# Mutating an antibody Fv against a Pseudomonas antitoxin

The target was an MbcA/ParS/Xre antitoxin family protein from Pseudomonas.

Target sequence: MYEENLPGYTKCYTAHKQRLIGEGQILDCAELERTARVWALAELLFADTNRAARWLAKPQRQLGGKSPLQQLATLNGARQVEHLLLQGFEGFVF

Starting Fv, numbered sequentially along each chain: VH: EVQLLESGGGLEQPGGSLRLSCVVSGFTLGNYTMNWVRQAPGKGLEWVAIIISNGGKTYHADSVKGRFTISRDDSKNTLFLQMNNLRAEDTAVYYCTTPTVDSSYTLVTFWGQGTLVTVSS VL: DIVMTQSPLSLPVSPGEPASISCRSTQSLDDDDDDDLDWYLQKPGQSPQLLIYLVSNRASGVPDRFSGSGSGTYFTLKISRVEAEDFGVYYCVQNLHDSLTFGQGTKLEIK

This is the structural model for those sequences.
Amino acid sequence: MYEENLPGYTKCYTAHKQRLIGEGQILDCAELERTARVWALAELLFADTNRAARWLAKPQRQLGGKSPLQQLATLNGARQVEHLLLQGFEGFVF
Amino acid sequence: EVQLLESGGGLEQPGGSLRLSCVVSGFTLGNYTMNWVRQAPGKGLEWVAIIISNGGKTYHADSVKGRFTISRDDSKNTLFLQMNNLRAEDTAVYYCTTPTVDSSYTLVTFWGQGTLVTVSS
Amino acid sequence: DIVMTQSPLSLPVSPGEPASISCRSTQSLDDDDDDDLDWYLQKPGQSPQLLIYLVSNRASGVPDRFSGSGSGTYFTLKISRVEAEDFGVYYCVQNLHDSLTFGQGTKLEIK
């Protein structure tokens, strides 16, 4: 909700959602949408898809040694990842 | 399905110019950081240039700085490498590549098939 | 300038045997770049493909016989049991925000 007001969020979200639809590996609509949301937030935070992808793929102690991407399969895991990303935005004044 | 297709390679003389293209399908190019990487015949991989997704900032390897320019055209979903003042040591297969992740929650990187540039007198 | 040095440059191996490839950088990775070491495999006649990312994480579809380890300036790729499909050239790669740096490659070939 509040992240939808970030400059460029809707463009990033739409691009990642279309990519994920084209890949065809996430069949659950809610999972697909929250995955696209996490990708959009990470891209905005890092301003670089390569750095965003690498952060999303990096094992995190706060996630029990799982990567943010591994956490997206569950609703609770996705909420934990979004929380980490939003904390990053609090450090970057948007 | 993601596809990257390089073209524009060929035979040139030293001092000549070529423009390489990488046509991308399966994702929107302008949203992604993209690289050119080259491989001389029988040799290893060498990074050439990068264009960053947000803001479009570019960086080039020292061996090509001032001679090569990476760019993109978002309306054509195409990445470019303008190569000026070619040298024999620029002879290589040139690949475009991008990092991406698949929906299985791991990282994958896509590469094109490459386009050959030969610089000889 | 970061230089990535691989050893050995050629590794003859019989199927079923283990293999180990090392990669050394001239500068220690610290801060945000600590784990930006990847491994790529280029099979004959093919484009390179990502094998291991961030030192030790297998890319999609990569079998668990591949493992990566290391830190600082020294990194290792191990194959517990080499299969016929594993032959080709292996590269370590420093993936930075503004550049990539490749090692020279290690050719894994049939003994």
């Amino acid at each position: 909700m509040y992240e939808e007001n970030l400059p460029g969020y809707t463009k990033c979200y739409t691009a990642h959602k279309q990519r994920l639809i084209g890949e065809g590996q996430i069949l659950d609509c809610a999972e697909l949408e929250r995955t696209a949301r996490v990708w959009a937030l990470a891209e905005l935070l890092f301003a670089d898809t390569n750095r965003a992808a690498r952060w999303l793929a990096k094992p995190q102690r706060q996630l029990g040694g799982k990567s943010p991407l591994q956490q997206l399969a569950t609703l609770n895991g996705a909420r934990q990842v979004e929380h980490l990303l939003l904390q990053g935005f609090e450090g970057f004044v948007f | 399905e993601v596809q990257l297709l390089e073209s524009g390679g060929g035979l040139e003389q030293p001092g000549g110019s070529l423009r390489l293209s990488c046509v991308v399908s399966g994702f929107t190019l302008g949203n992604y950081t993209m690289n050119w990487v080259r491989q001389a015949p029988g040799k290893g991989l060498e990074w050439v240039a990068i264009i960053i997704s947000n803001g479009g900032k570019t960086y080039h390897a020292d061996s090509v700085k001032g001679r090569f320019t990476i760019s993109r055209d978002d309306s054509k979903n195409t990445l470019f490498l303008q190569m000026n003042n070619l040298r024999a040591e620029d002879t290589a297969v040139y690949y475009c590549t991008t990092p991406t992740v698949d929906s299985s929650y791991t990282l994958v990187t896509f590469w094109g098939q490459g386009t050959l540039v030969t610089v000889s007198s | 300038d970061i230089v990535m040095t691989q050893s050995p440059l050629s590794l003859p191996v019989s199927p079923g045997e283990p293999a180990s490839i090392s990669c050394r950088s001239t500068q220690s990775l610290d801060d945000d770049d600590d784990d930006d070491l990847d491994w790529y495999l280029q099979k004959p006649g093919q484009s390179p493909q990502l094998l291991i990312y961030l030192v030790s994480n297998r890319a999609s579809g990569v079998p668990d016989r591949f493992s990566g380890s290391g830190s600082g300036t020294y990194f290792t790729l191990k194959i517990s049991r080499v299969e016929a499909e594993d032959f080709g050239v292996y590269y370590c790669v420093q993936n930075l925000h503004d550049s990539l740096t490749f090692g020279q490659g290690t050719k894994l070939e049939i003994k």

Every structure and outcome here came from a prediction model, and no binding was measured.

## The heavy-chain loops

Round 1 tried heavy-chain I52L, which was predicted to be tolerated, scoring about level with the starting baseline. In CDR-H2, I52 had packed against target D48, whereas leucine made no consistent contact. That packing seemed dispensable, and isoleucine stayed for the moment.

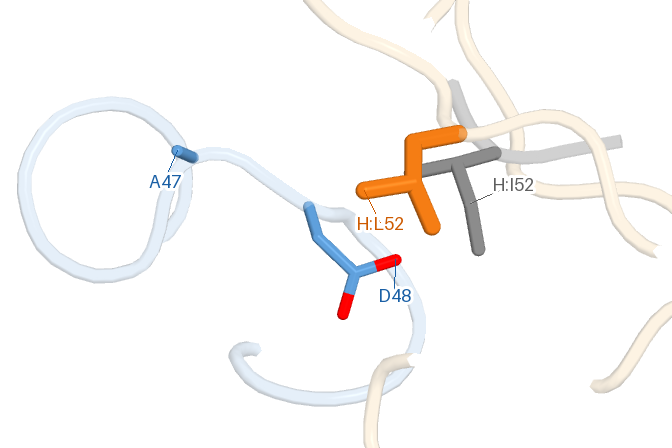
Heavy-chain I52L beside target A47 and D48, with the old side chain in gray, the new one in orange and target residues in blue. Each close-up shows one of several predicted models, with close polar atoms joined by dashes; a bond that most other predictions lack is treated as absent in the text.

Heavy-chain V101L, in round 2, scored below the baseline. This CDR-H3 valine had rested on target W39 and L69, and with leucine the model could not place the antibody confidently. Both side chains are hydrophobic, so the likely problem was leucine's extra length or different branching.

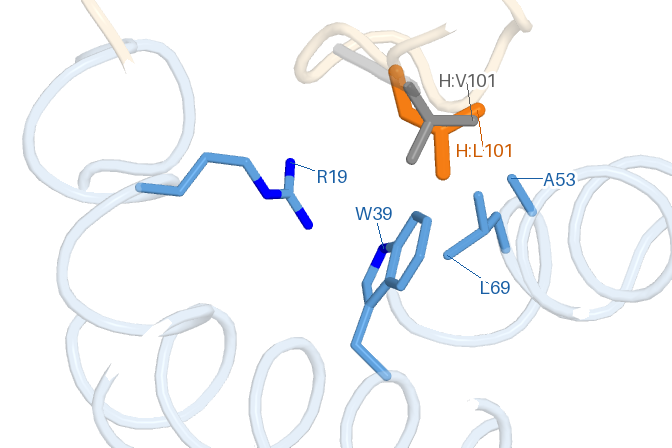
Heavy-chain V101L with target R19, W39, A53 and L69.

Round 3 combined heavy-chain I52L + N54R + P99I and was predicted to be advantageous. In CDR-H2, N54 had only grazed target A47, while the longer arginine reached target C12, and L52 lightly touched target A47 and D48. In CDR-H3, I99 packed on target N50 as proline had. Heavy-chain L107 gained contact with target A57, although light-chain N95 lost its hydrogen bond to target N50. I52L alone had been neutral, but the credit could not be assigned to any one mutation. All three entered the baseline.

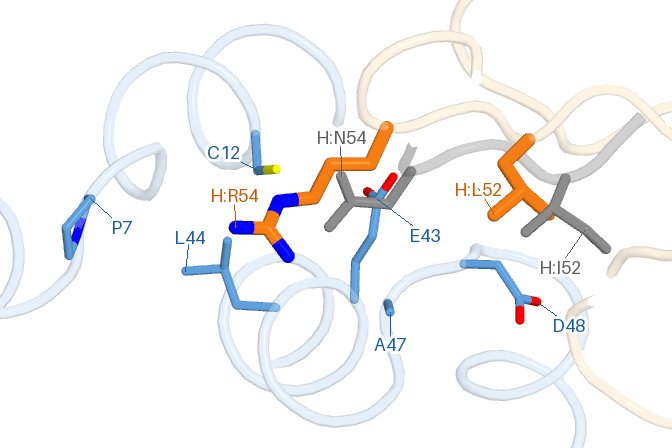
Heavy-chain N54R and I52L with target P7, C12, E43, L44, A47 and D48.

## CDR-L1 and the heavy-chain contacts

In round 4, light-chain D38N made the design far less likely to bind, by the model. The CDR-L1 aspartate had formed a salt bridge with target R54, and the mutant had no reliable pose. Asparagine is nearly the same size as aspartate but neutral, which pointed to the negative charge as the important feature.

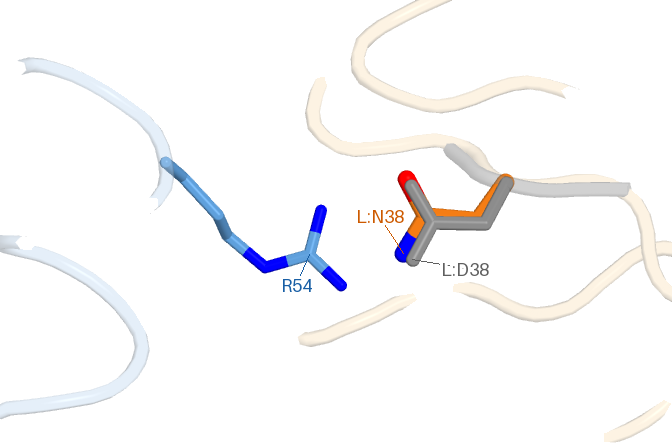
Light-chain D38N near target R54, laid onto the earlier design's pose.

Round 5, heavy-chain S53G + S103D + light-chain D34Y, scored far below the baseline. Heavy-chain S53 had hydrogen-bonded to target E43, heavy-chain S103 had packed on target Q25, and light-chain D34 had formed a salt bridge with target K58. The mutations removed a hydroxyl, put a charge against Q25 and took away the lysine's partner. No confident complex emerged, and any of them could have been responsible.

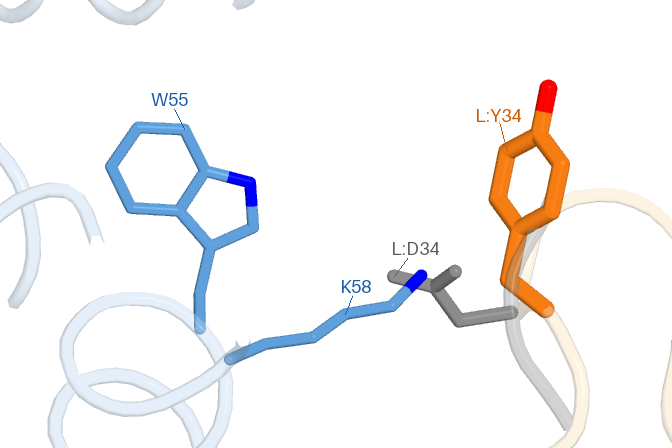
Light-chain D34Y with target W55 and K58, laid onto the earlier design's pose.

Heavy-chain I99A was predicted to be tolerated in round 6, with little change in standing. Alanine only brushed target N50, where isoleucine had packed. Heavy-chain T33 gained a hydrogen bond to target D48, and heavy-chain L107 lost touch with target A57. Bulk at position 99 appeared optional, though the baseline kept isoleucine.

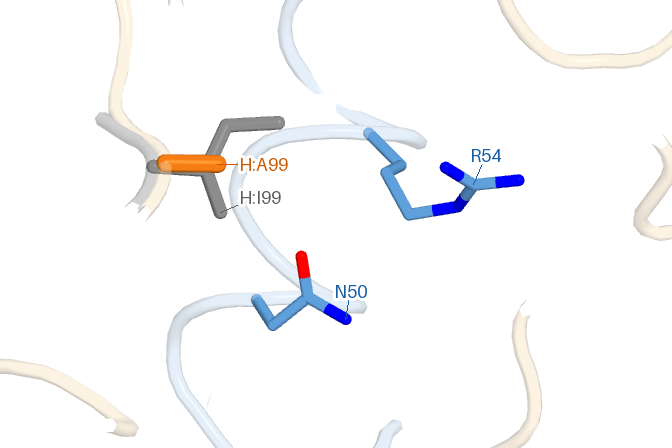
Heavy-chain I99A with target N50 and R54.

For round 7, heavy-chain V101M + Y105M was predicted to be damaging. V101 had packed on target W39, A53 and L69, and Y105 on L69. M101 found no stable contact, and M105 hardly reached L69. The pose shifted: heavy-chain contacts with target E43 and Q25 disappeared, while others formed, including a hydrogen bond from heavy-chain S104 to target E23. Flexible methionines may have fitted this patch less well than the stiffer originals, but their separate effects were unknown.

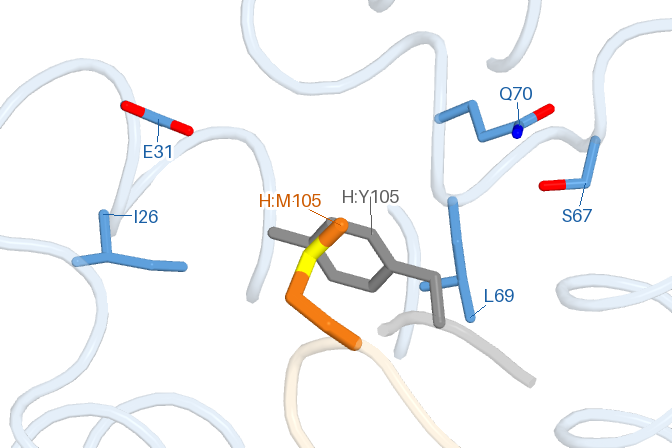
Heavy-chain Y105M with target I26, E31, S67, L69 and Q70.

Round 8 tested heavy-chain Y105I alone, and it scored below the baseline. Isoleucine still packed on target L69 and added Q70, while heavy-chain T33 and R54 gained contacts with target D48 and A47, respectively. The contacts did not explain the decline. Tyrosine's broad ring may simply have suited this surface better.

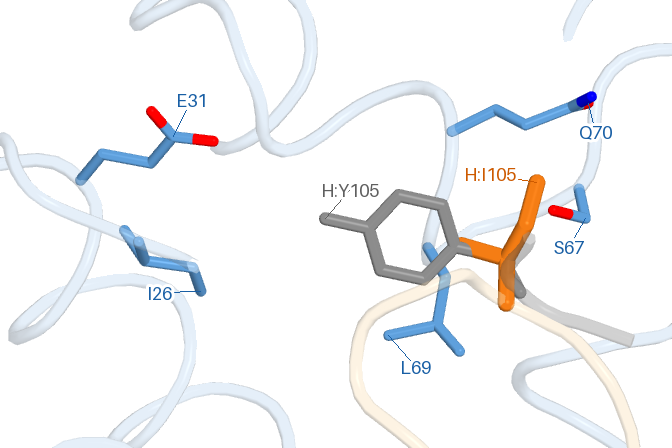
Heavy-chain Y105I with target I26, E31, S67, L69 and Q70.

## The light-chain framework and the edges of the site

Light-chain D32P + Y53K, in round 9, was predicted to be severely damaging. D32 in CDR-L1 had no regular target contact, but framework residue Y53 had packed on target A57 and hydrogen-bonded to its backbone. The model could not settle on a pose for the mutant. Lysine would trade the ring for a positive charge near target R54 and K58, although proline could also have distorted CDR-L1.

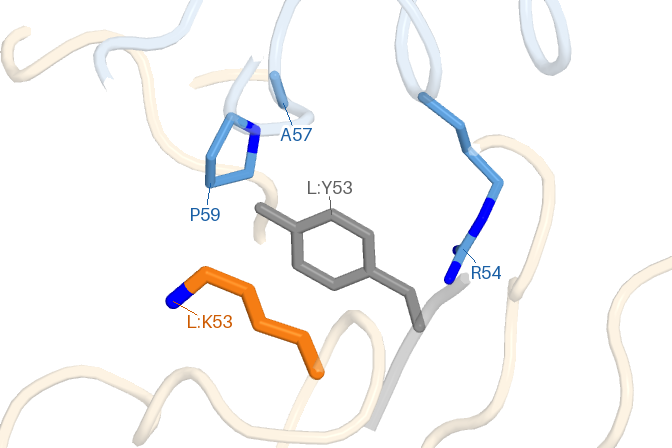
Light-chain Y53K with target R54, A57 and P59.

With heavy-chain L52D in round 10, the design became less likely to bind, by the model. Aspartate skimmed target A47 and D48 just as leucine had. Since isoleucine and leucine had been interchangeable here, a plausible cause was repulsion between the new carboxylate and target D48.

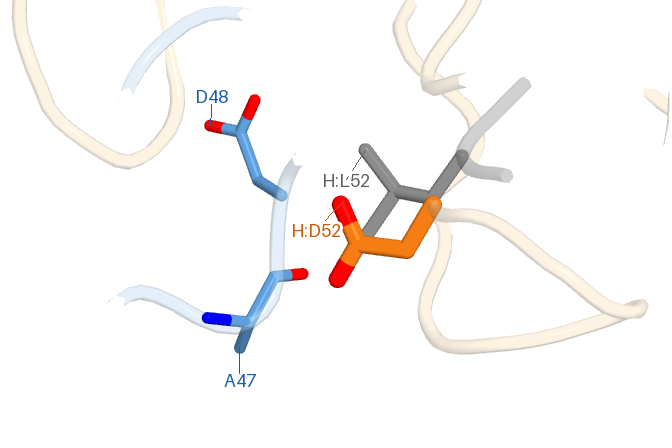
Heavy-chain L52D beside target A47 and D48.

Round 11 introduced heavy-chain N31K, which scored far below the baseline. The CDR-H1 asparagine had made only glancing contact with target A15 and T49, yet the lysine variant could not be placed with confidence. Those slight contacts did not account for so large an effect, though a long cation might have been unwelcome near target R19.

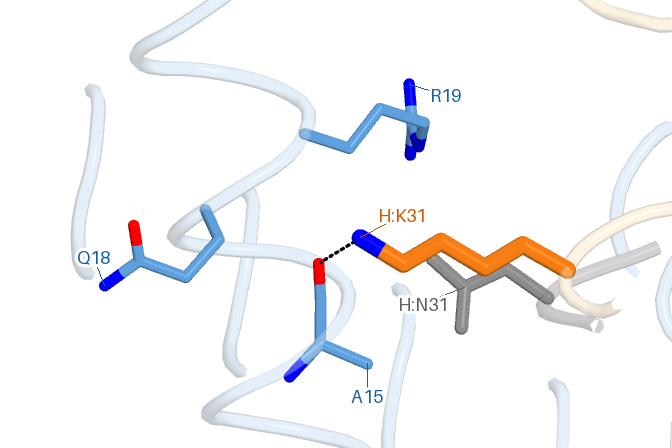
Heavy-chain N31K with target A15, Q18 and R19.

In round 12, heavy-chain S103T was predicted to be tolerated, scoring about the same as the baseline. Threonine packed on target Q25 as serine had. There seemed to be room for an extra methyl group but no benefit from it, and serine was retained.

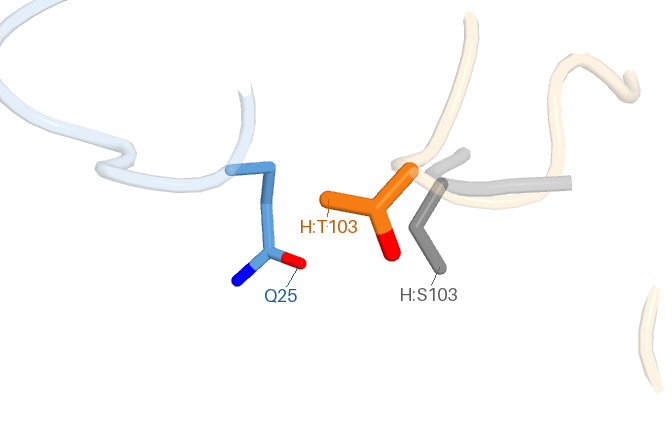
Heavy-chain S103T beside target Q25.

## Around the target helix from N50 to A57

Heavy-chain L107V, in round 13, was predicted to be highly damaging. The CDR-H3 leucine had lain across target A53, R54 and A57, and valine left the model without a dependable pose. Small alanines let a hydrophobic side chain come close to a helix, and the shorter valine probably could not span this surface.

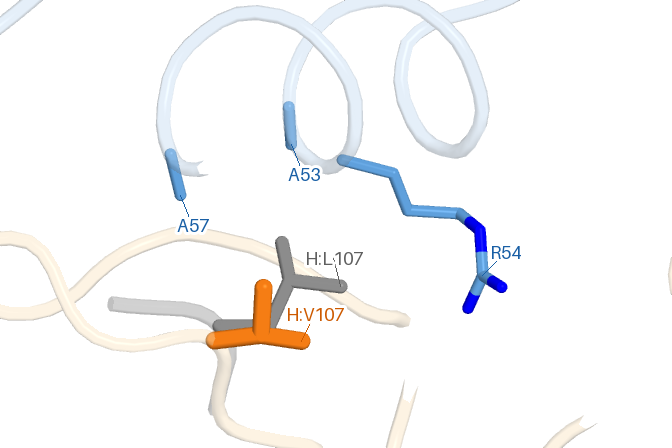
Heavy-chain L107V with target A53, R54 and A57.

Round 14 tried light-chain N95H, and the design scored far above the baseline. In CDR-L3, asparagine had only packed on target R54. Histidine kept that packing, hydrogen-bonded to R54 and used its backbone to bond with target R51. Heavy-chain T33 gained a hydrogen bond to target D48, while heavy-chain T98 and the I99 backbone bonded to target N50. Light-chain D36 lost its salt bridge with target R54, and heavy-chain L107 its contact with target A57. The imidazole ring, which can both pack against arginine and accept a hydrogen bond, may have seated the whole helix better. N95H joined the baseline.

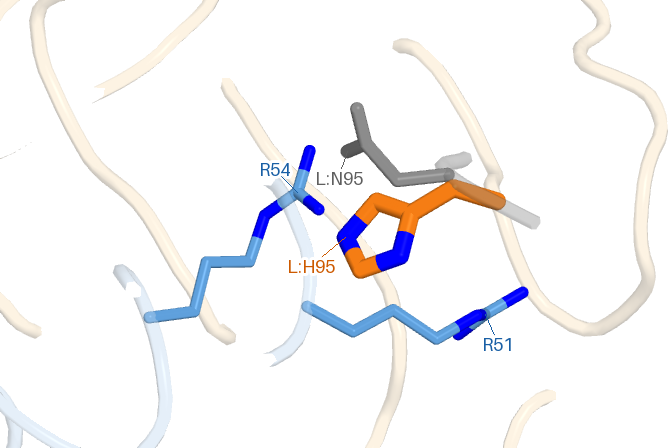
Light-chain N95H with target R51 and R54.

Round 15, heavy-chain T100I + Y105R + light-chain Y53H, left the design much less likely to bind, by the model. Heavy-chain I100 lost threonine's faint contact with target A53. Heavy-chain R105 gave up tyrosine's packing on target Q70, but still packed on L69, bonded to its backbone and formed a salt bridge with target E31. Light-chain H53 kept only the packing on target A57, losing tyrosine's hydrogen bond there and its contacts with target R54 and K58. Heavy-chain T98 also let go of target N50. Whichever mutation was responsible, the new salt bridge did not compensate.

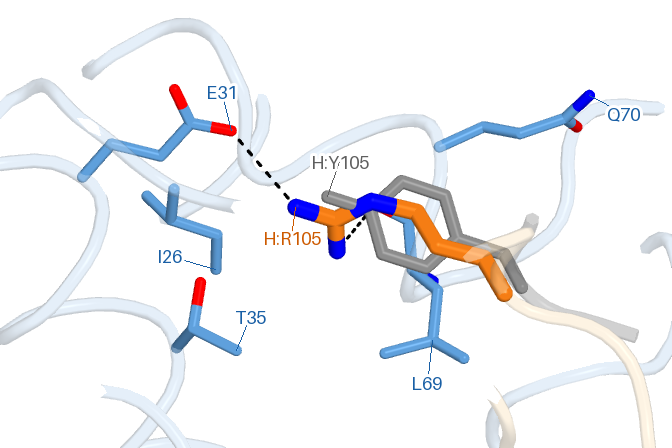
Heavy-chain Y105R with target I26, E31, T35, L69 and Q70.

Light-chain N57W + H95Q scored below the baseline in round 16. In CDR-L2, tryptophan packed on target P59, which asparagine had scarcely touched. Q95 still packed on target R54 but lacked histidine's hydrogen bonds to R51 and R54. Light-chain L96 also lost its backbone bond to target R51, and light-chain D36 switched its salt bridge from R51 to R54. Glutamine thus resembled the original asparagine, which suggested that losing histidine mattered, although N57W was never tested alone.

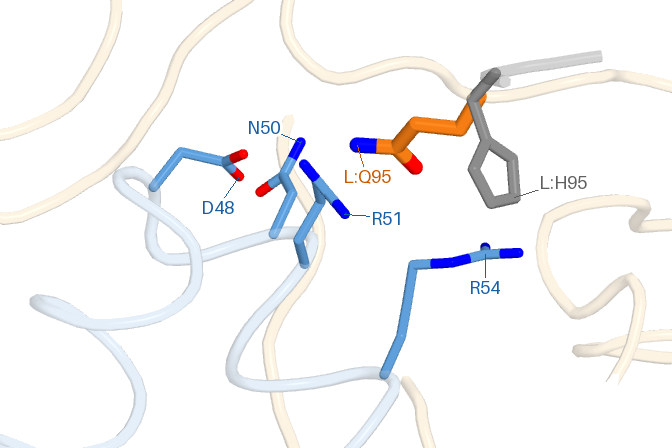
Light-chain H95Q with target D48, N50, R51 and R54.

In round 17, heavy-chain N35H + T106S was predicted to be advantageous. N35 in CDR-H1 had barely reached target N50, whereas the larger histidine hydrogen-bonded to it. Neither residue at position 106 made lasting target contact. Light-chain H95 added a further hydrogen bond to target R51, and heavy-chain V101 lost contact with target A53. The bond to N50 was the most direct explanation, but an effect of S106 on CDR-H3 shape could not be excluded. Both mutations were carried forward.

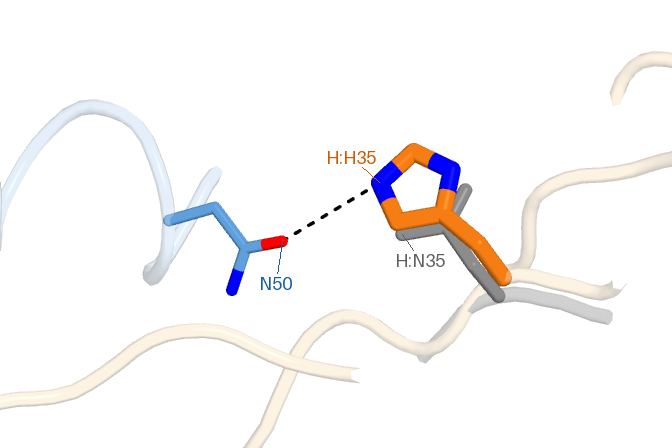
Heavy-chain N35H beside target N50.

Heavy-chain Y32F + L107Y, in round 18, scored far below the baseline. Y32 in CDR-H1 had only skirted target R19 and T49, while L107 had packed on target A53, R54 and A57. The mutant yielded no trustworthy pose. Together with L107V, this suggested a space that fitted leucine and was too tight for tyrosine, although the missing Y32 hydroxyl might have contributed.

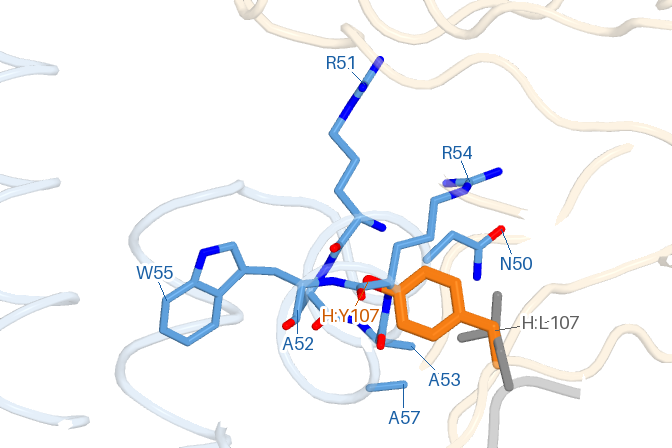
Heavy-chain L107Y with target N50, R51, A52, A53, R54, W55 and A57, laid onto the earlier design's pose.

## The whole interface

The best design came from round 17 and carried heavy-chain N35H + I52L + N54R + P99I + T106S + light-chain N95H. It scored far above the starting Fv and had a confidently predicted interface.

Final sequence: VH: EVQLLESGGGLEQPGGSLRLSCVVSGFTLGNYTMHWVRQAPGKGLEWVAIILSRGGKTYHADSVKGRFTISRDDSKNTLFLQMNNLRAEDTAVYYCTTITVDSSYSLVTFWGQGTLVTVSS VL: DIVMTQSPLSLPVSPGEPASISCRSTQSLDDDDDDDLDWYLQKPGQSPQLLIYLVSNRASGVPDRFSGSGSGTYFTLKISRVEAEDFGVYYCVQHLHDSLTFGQGTKLEIK

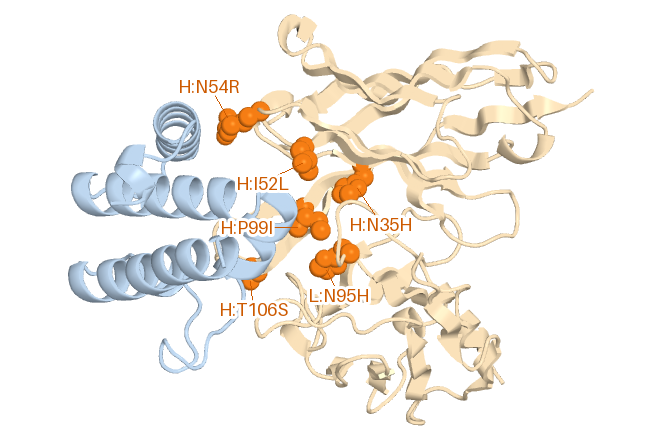
The final complex, with the target in pale blue, the binder in pale orange and side chains that differ from the start as orange spheres.

The predictions favored a binder centered on target D48 to K58. Target D48, T49 and N50 called for hydrogen-bonding partners, supplied by heavy-chain T33, H35, T98 and the I99 backbone. The basic target residues R51, R54 and K58 were paired with light-chain D36, D38 and D34, respectively. Of these aspartates, only D38 was tested alone, and its charge appeared essential. Histidine at light-chain 95, engaging both arginines, gave the clearest single gain.

At the hydrophobic contacts, the model favored particular shapes: heavy-chain L107 on target A53 and A57, and heavy-chain V101 and Y105 on the patch formed by target W39 and L69. Light-chain Y53 against target A57 also looked worth keeping, though it was only changed in combinations. At the edge, heavy-chain S53 and R54 provided a hydrogen bond and a salt bridge to target E43, while heavy-chain positions 52, 99 and 103 accepted modest uncharged substitutions.

The predictions argued against neutralizing light-chain D38, placing an acid at heavy-chain 52 or a lysine at heavy-chain 31, lengthening heavy-chain V101, and replacing heavy-chain Y105 or L107, even with another hydrophobic residue.